The target was the phage gp6-like head-tail connector protein from Limosilactobacillus mucosae.

Target sequence: MLTEQFYKHWSGDKLDSIQCDTRFVDDINDDLQYFIDAETGMCCDDGYTRDELSLYVDDDKLIDEIMKVACHRYGCEMFGDEIRAEHPEQVLQAMMTVYAWIVFSKEMK

Starting minibinder sequence: GLSLLQQLLLAGIEAYKDSPFIPESKKERVMESVFTIYGYIKLKEKGFSDDEALEAAEEFVDNNPIDDLEEFFELLDEFVENQ

Modelled complex:
């Protein structure tokens, strides 16, 4: 059983990014992914976390507030719809916080 | 007993305990972060600014241990009501 898998993504003949399929799970138990930008070395979630949150929250302002707090807690920043940070564990922790929030908020009325 | 919400949060924390990427000490911080989001949202609903809500929620969560989830929810809700 593989614990992690890494995939290279190319833009023409230039390495664009490295994808890591992790053992972490989202709110429906699918594996989480993070990406490393080949030029900068910055880590991101390619916008998947905000996309998933938008399935459960209809208010873009509220979505942005949740993402803002989650990123703040781990030293991440939002760049467009992406979580970005220097280290993978920062991005993963922010992602997990949002997924935990989704699970948490399903029971709040 | 524990609400379904509390059970789901604990299940999420338990799933993180087996992760090879996150030190055990970081898993408690995820739980604290979820409660910070909750407090932030509730304070914003009362009309606090972004900065005021974030500062107050973080201060409460960082200064109050999460020993009993039901008790912690009650304390956090009471804190928000008194702001």
């Amino acid at each position: 059983m593989l614990t992690e898998q890494f995939y290279k993504h190319w833009s023409g003949d230039k390495l664009d990014s490295i994808q890591c399929d992790t053992r972490f799970v989202d709110d429906i138990n699918d594996d989480l992914q993070y990406f490393i930008d080949a030029e900068t070395g910055m880590c991101c979630d390619d916008g998947y976390t905000r996309d998933e949150l938008s399935l459960y929250v209809d208010d873009d302002k509220l979505i942005d507030e949740i993402m803002k707090v989650a990123c703040h807690r781990y030293g991440c920043e939002m760049f467009g719809d992406e979580i970005r940070a220097e280290h993978p564990e920062q991005v993963l922790q922010a992602m997990m916080t949002v997924y935990a929030w989704i699970v948490f908020s399903k029971e709040m009325k | 007993g524990l609400s379904l919400l509390q059970q789901l949060l604990l299940a999420g924390i338990e799933a993180y305990k087996d992760s090879p990427f996150i030190p055990e000490s970081k898993k408690e911080r995820v739980m604290e972060s979820v409660f910070t989001i909750y407090g932030y949202i509730k304070l914003k609903e009362k009309g606090f600014s972004d900065d005021e809500a974030l500062e107050a929620a973080e201060e409460f969560v960082d200064n109050n241990p999460i020993d009993d989830l039901e008790e912690f929810f009650e304390l956090l809700d009471e804190f928000v009501e008194n702001q």

Every structure and binding effect described here was predicted by computation, not measured.

The first candidate, E32Q+Y40Q, was predicted to bind far more weakly than the starting design, which remained the parent sequence for further substitutions. In helix 2 of the binder, Y40 had rested against target E65 and V69, while E32 had only grazed target R73. The candidate could not be placed reliably on the target. Losing the aromatic ring was a plausible cause, although the two substitutions were not separated.

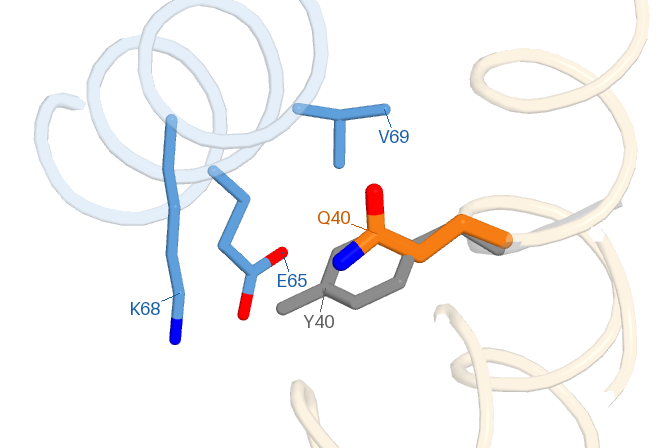
Y40Q with the candidate laid onto the earlier design's pose, showing the old side chain in gray, the new one in orange and target E65, K68 and V69 in blue. These views use one predicted model apiece and draw its polar contacts as dashes; a bond that most other predictions lack is treated as absent in the text.

Y16E+E58R lowered predicted affinity sharply and was discarded. Binder Y16, in helix 1, had lain against target M96, and binder E58, in helix 3, had formed a hydrogen bond with target H72 and a salt bridge with target R73. The pair put a charge at a nonpolar contact and reversed another, but without a dependable model of the complex neither could be singled out.

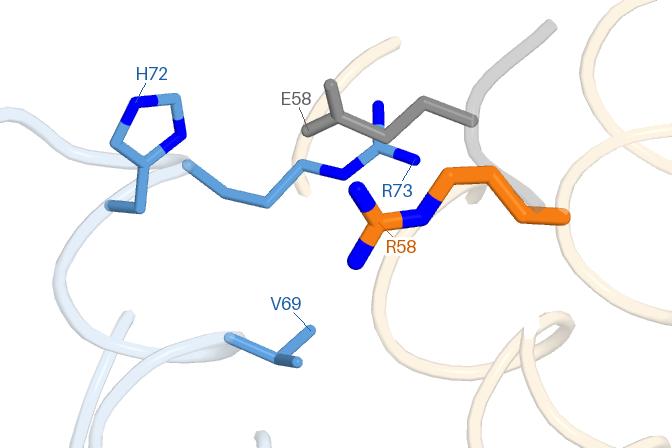
E58R beside target V69, H72 and R73.

The candidate Y16F+K26F was predicted to bind more tightly and became the parent sequence. Without its hydroxyl, binder residue 16 contacted target A100 instead of M96. In helix 2, F26 kept the lysine's contact with target Q93 and also reached target M96, as binder V30 now did. Better nonpolar coverage of that methionine may have explained the gain, which belonged to the pair.

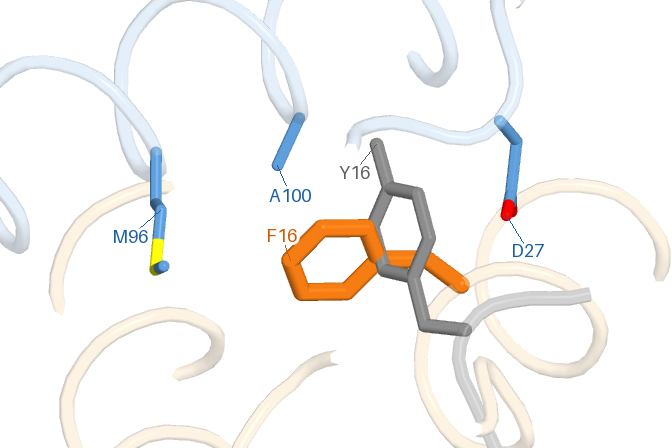
Y16F near target D27, M96 and A100, with the old binder laid onto the new pose.

N64I left predicted affinity about the same and was not kept. Neither asparagine nor isoleucine at this binder loop position made a lasting contact with the target, so the added hydrophobic surface apparently had nothing to engage.

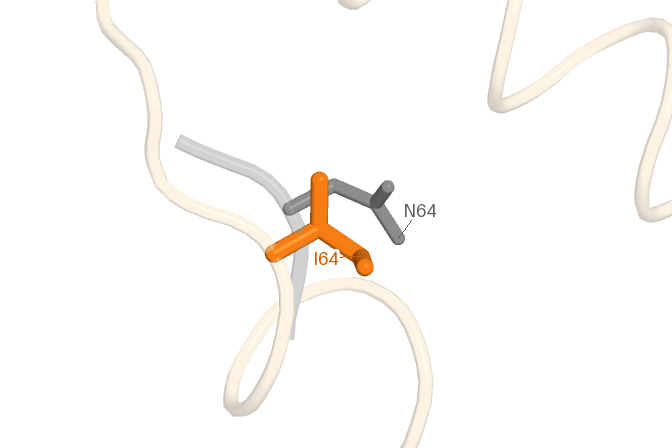
N64I, with no target residue close enough to be drawn.

With R29W+Y40K, predicted affinity was far lower, and the parent sequence stood. Binder R29, in helix 2, had hydrogen-bonded to the backbone of target R73 and met target Y74 through both packing and a backbone hydrogen bond. Tryptophan was a bulky, rigid replacement, while lysine removed the ring that had covered target E65 and V69. Either could have been disruptive, and no trustworthy bound arrangement emerged to show which.

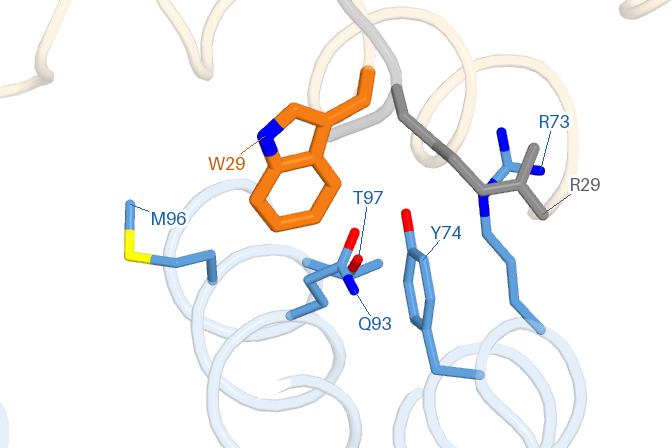
R29W among target R73, Y74, Q93, M96 and T97.

F21N+E58Q was predicted to bind much more weakly and was set aside. Binder F21, in a loop, had touched target L2, and binder E58 had engaged target H72 and R73. The amides removed a hydrophobic ring and a negative charge, respectively, but the candidate's position on the target was too uncertain for new contacts to be read.

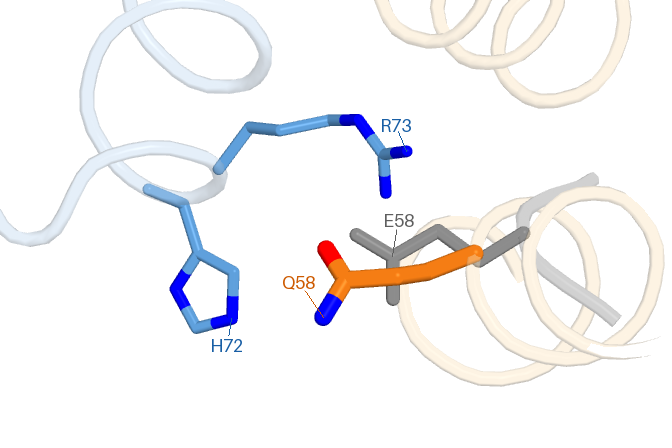
E58Q next to target H72 and R73.

The single substitution S33T gave lower predicted affinity and was dropped. Like the serine, this helix 2 threonine sat against target R73, Y74 and T97 and hydrogen-bonded to Y74. It even added a hydrogen bond to target R73, which also gained a salt bridge from binder E32. The contacts therefore did not explain the loss, though the extra methyl group may have crowded a close-fitting site.

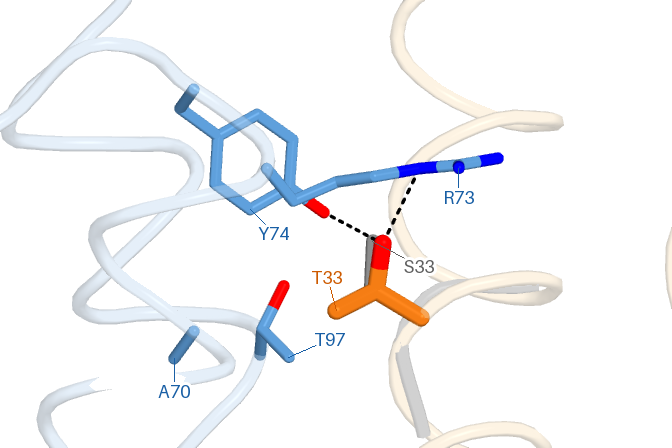
S33T surrounded by target A70, R73, Y74 and T97.

Predicted affinity fell steeply with F26L+D62N, so neither substitution was retained. Binder L26 still reached target Q93 and M96. In helix 3, however, neutral N62 could not keep the aspartate's salt bridge to target R73, and binder E58 lost its bridge to that arginine as binder E32 gained one. The visible changes thus centered on target R73, but this did not establish that either substitution was harmful alone.

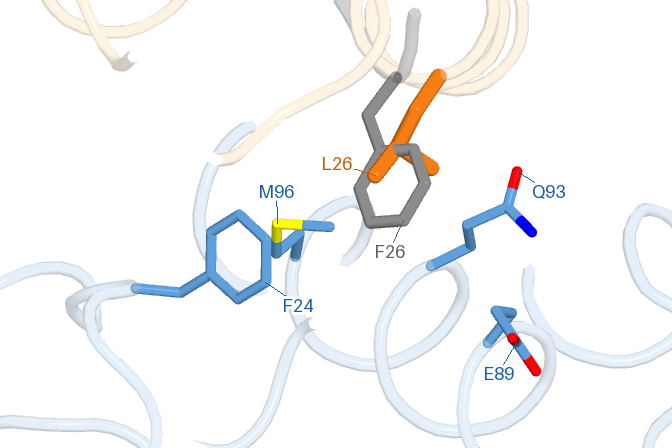
F26L with target F24, E89, Q93 and M96.

V34L was predicted to bind more weakly, leaving the parent sequence in place. The valine, in helix 2, had fitted against target A100, W101 and F104, whereas leucine contacted target T97, A100 and W101. Binder I41 also lost touch with target I66, and binder F73 with target F104. These wider losses suggested that the longer side chain disturbed the seating of the binder.

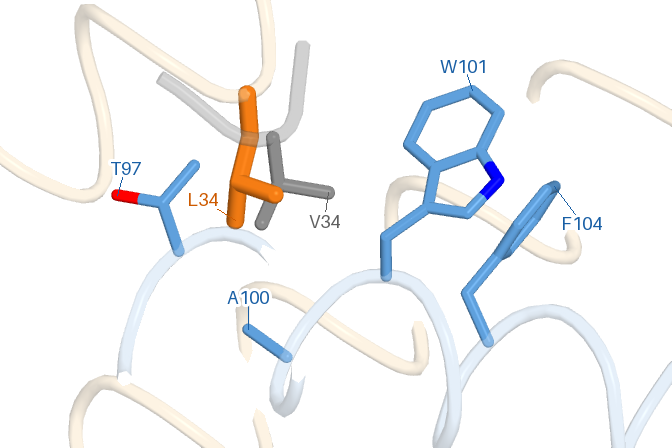
V34L facing target T97, A100, W101 and F104.

S33G+Y40F had higher predicted affinity, and both substitutions were carried forward. Glycine gave up the serine's hydrogen bond to target Y74 and only brushed target R73, Y74 and T97. Binder F40 preserved the tyrosine's packing against target E65 and V69, while binder K44 came near the similarly charged target K61. None of this obviously accounted for the gain. A preference for minimal bulk at binder position 33 would have agreed with the threonine result, but glycine was not tested alone.

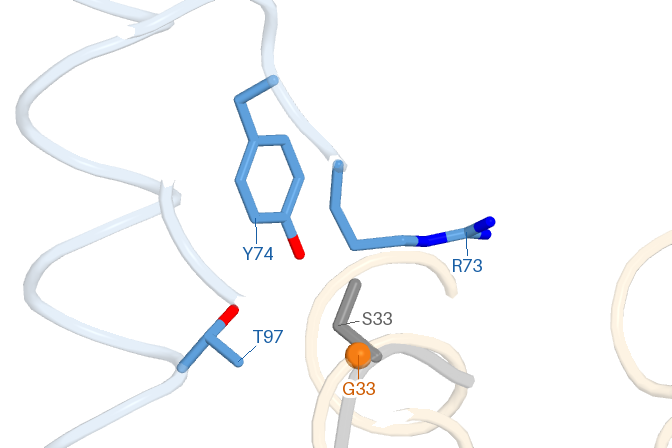
S33G opposite target R73, Y74 and T97.

The helix 3 pair D50A+L54Y was predicted to bind about as tightly as the parent sequence and was not adopted. Alanine removed both a likely repulsion from target E65 and a salt bridge to target K68. Tyrosine kept the leucine's contacts with target V69 and H72 and hydrogen-bonded to the histidine, while binder E58 ceased to do so. Together with shifts in the contacts of helix 2, these gains and losses may have canceled.

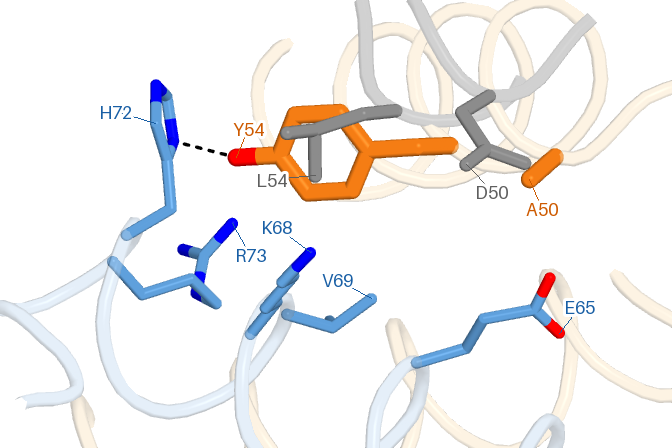
L54Y and D50A alongside target E65, K68, V69, H72 and R73.

V30T+M31I was predicted to bind more tightly and supplied the next parent sequence. Threonine, similar in shape to valine, maintained this helix 2 contact with target M96 and added a hydrogen bond to target Q93. Binder residue 31 had no persistent target contact before or after. In helix 1, binder L5, L9 and F16 gained packing against target S105, W101 and F104, respectively, although binder I41 lost contact with target I66. The hydrogen bond was an attractive explanation, but an indirect effect of I31 could not be excluded.

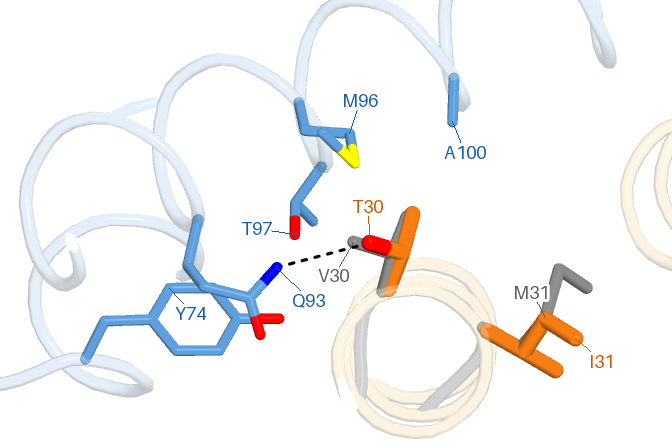
V30T and M31I with target Y74, Q93, M96, T97 and A100.

F35L raised predicted affinity and was incorporated into the parent sequence. Neither side chain at this helix 2 position engaged the target consistently, and the only change noted elsewhere was that binder F26 no longer touched target E89. The gain could be assigned to this lone substitution, but the contacts did not reveal why.

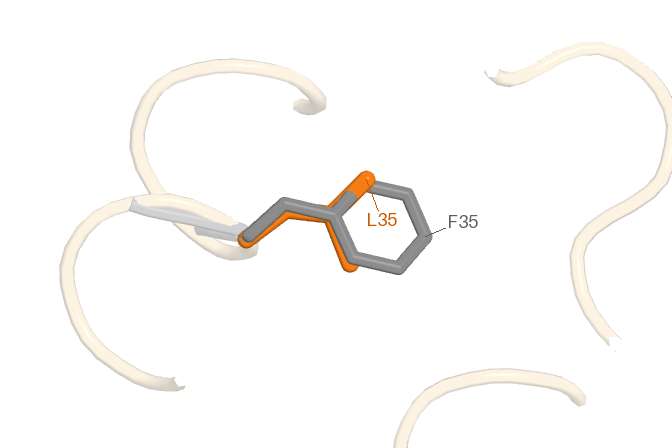
F35L, with no target residue near enough to appear.

For D50K+D62L, predicted affinity was essentially unchanged, and the pair was not kept. Binder K50 only skimmed target E65, where aspartate had brought like charges together. Binder L62 gave up the salt bridge to target R73, and binder F16 picked up a contact with target I28. The bridge thus seemed dispensable in this setting, or its loss was offset by the other changes.

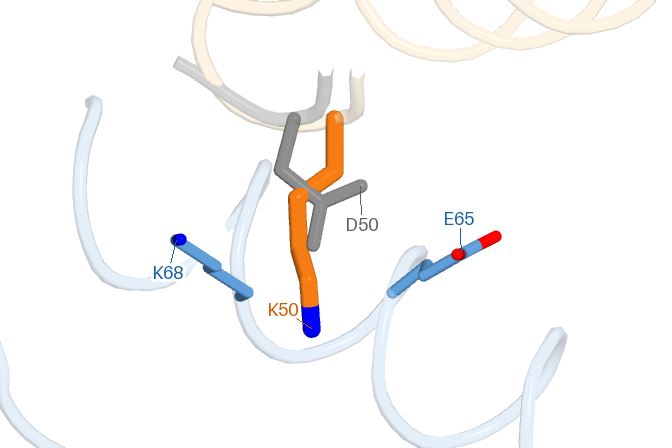
D50K near target E65 and K68.

F26L, now on its own, made no appreciable difference to predicted affinity, and phenylalanine stayed. Leucine held on to target F24 and Q93 but no longer reached target M96. This tolerance suggested that the large loss with F26L+D62N had depended on the accompanying substitution or on that earlier parent sequence.

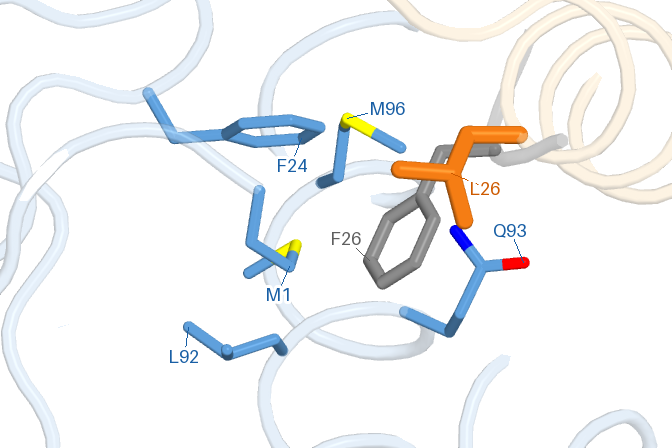
F26L amid target M1, F24, L92, Q93 and M96.

The candidate R29I+T36D was predicted to bind much like the parent sequence and did not replace it. In helix 2, I29 retained the backbone hydrogen bond to target Y74 and the contact with target Q93, and added packing against target Y74. Binder D36 exchanged the threonine's packing against target V69 and R73 for a salt bridge to R73. A bond that did not need the arginine side chain, together with an even trade at position 36, may have preserved the balance.

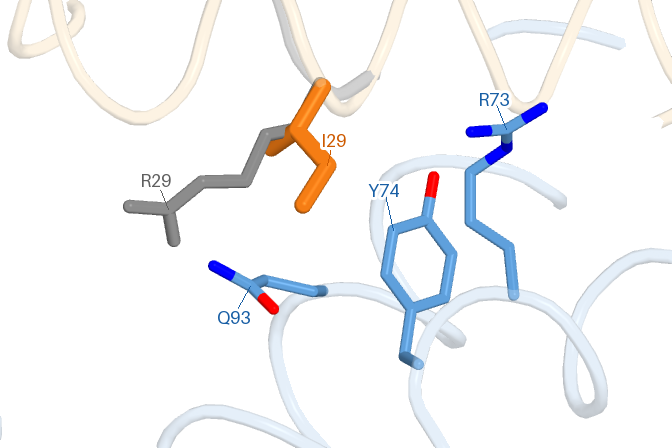
R29I beside target R73, Y74 and Q93.

F40Y+E58Y produced similar predicted affinity and was not carried forward. Either ring at binder position 40 covered target E65 and V69. Binder Y58 replaced the glutamate's hydrogen bond to target H72 with packing against target H72 and R73, and binder T36 gained a hydrogen bond to that arginine. Aromatic contact may have stood in for the polar one.

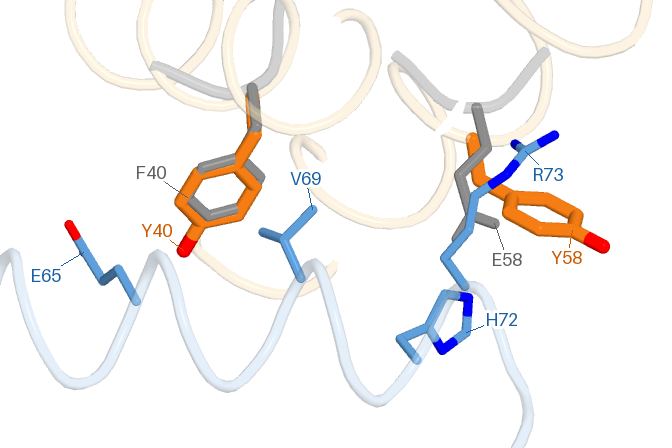
F40Y and E58Y with target E65, V69, H72 and R73.

With P23K+E58K, predicted affinity stayed about level, and the parent sequence was retained. The binder's loop proline had leaned on target F24, whereas lysine scarcely reached target M1. Binder K58 lost the hydrogen bond to target H72 and put a positive charge near target R73. These seemingly unfavorable contacts did not explain the tolerance, which cautioned against blaming position 58 alone for the losses with Y16E+E58R and F21N+E58Q.

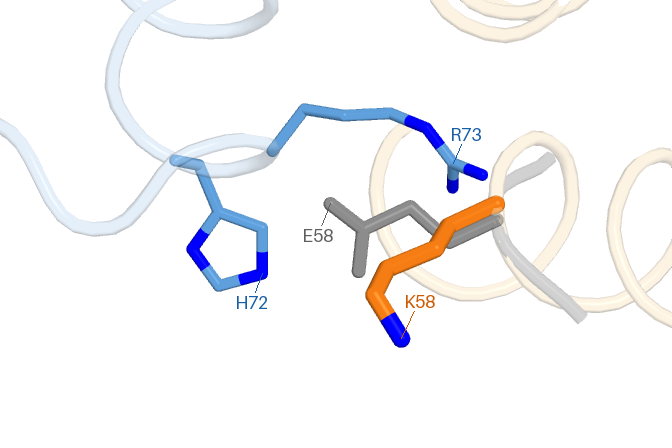
E58K next to target H72 and R73.

The best design overall carried Y16F+K26F+V30T+M31I+S33G+F35L+Y40F. It was predicted to bind far more tightly than the starting design, and its interface was modeled with confidence.

Final sequence: GLSLLQQLLLAGIEAFKDSPFIPESFKERTIEGVLTIYGFIKLKEKGFSDDEALEAAEEFVDNNPIDDLEEFFELLDEFVENQ

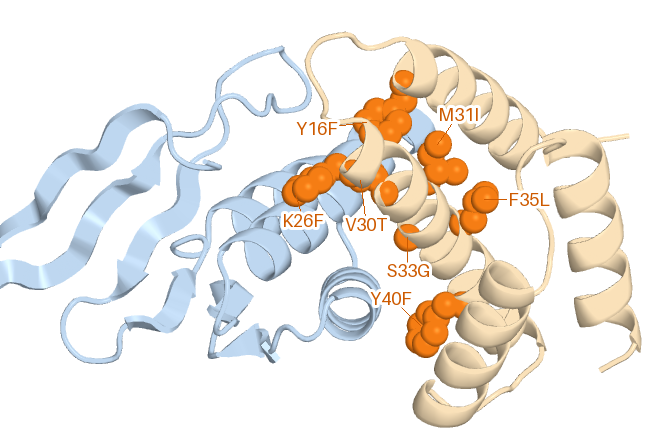
The whole final complex, with the target in pale blue, the binder in pale orange and the side chains that differ from the start as orange spheres.

Taken together, the predictions favored a binder whose helix 2 fitted closely against a largely nonpolar target surface. Binder V34, I37, Y38 and I41 gathered around target W101, while L9, I13 and F16 from helix 1 covered target F104. Size appeared to matter: valine was preferred to leucine at binder position 34, and position 33 did best with glycine, introduced alongside F40, and worse with threonine than with serine. Near target Q93 and M96, the favored designs offered phenylalanine or leucine at binder position 26 and a threonine at position 30 that could both pack and hydrogen-bond. Leucine was favored at position 35 despite lacking a steady target contact.

The predictions also favored keeping aromatic rings at binder positions 16, 21 and 40. Every candidate with a polar or charged replacement for one of these rings had far lower predicted affinity, although each carried a second substitution. Binder E32, D51, E58 and D62 complemented target K68, H72 and R73, and binder K44 paired with target E65, but positions 58 and 62 tolerated quite different side chains in the later candidates. The changes most consistently disfavored were added bulk at binder positions 33 and 34 and the loss of those aromatic contacts.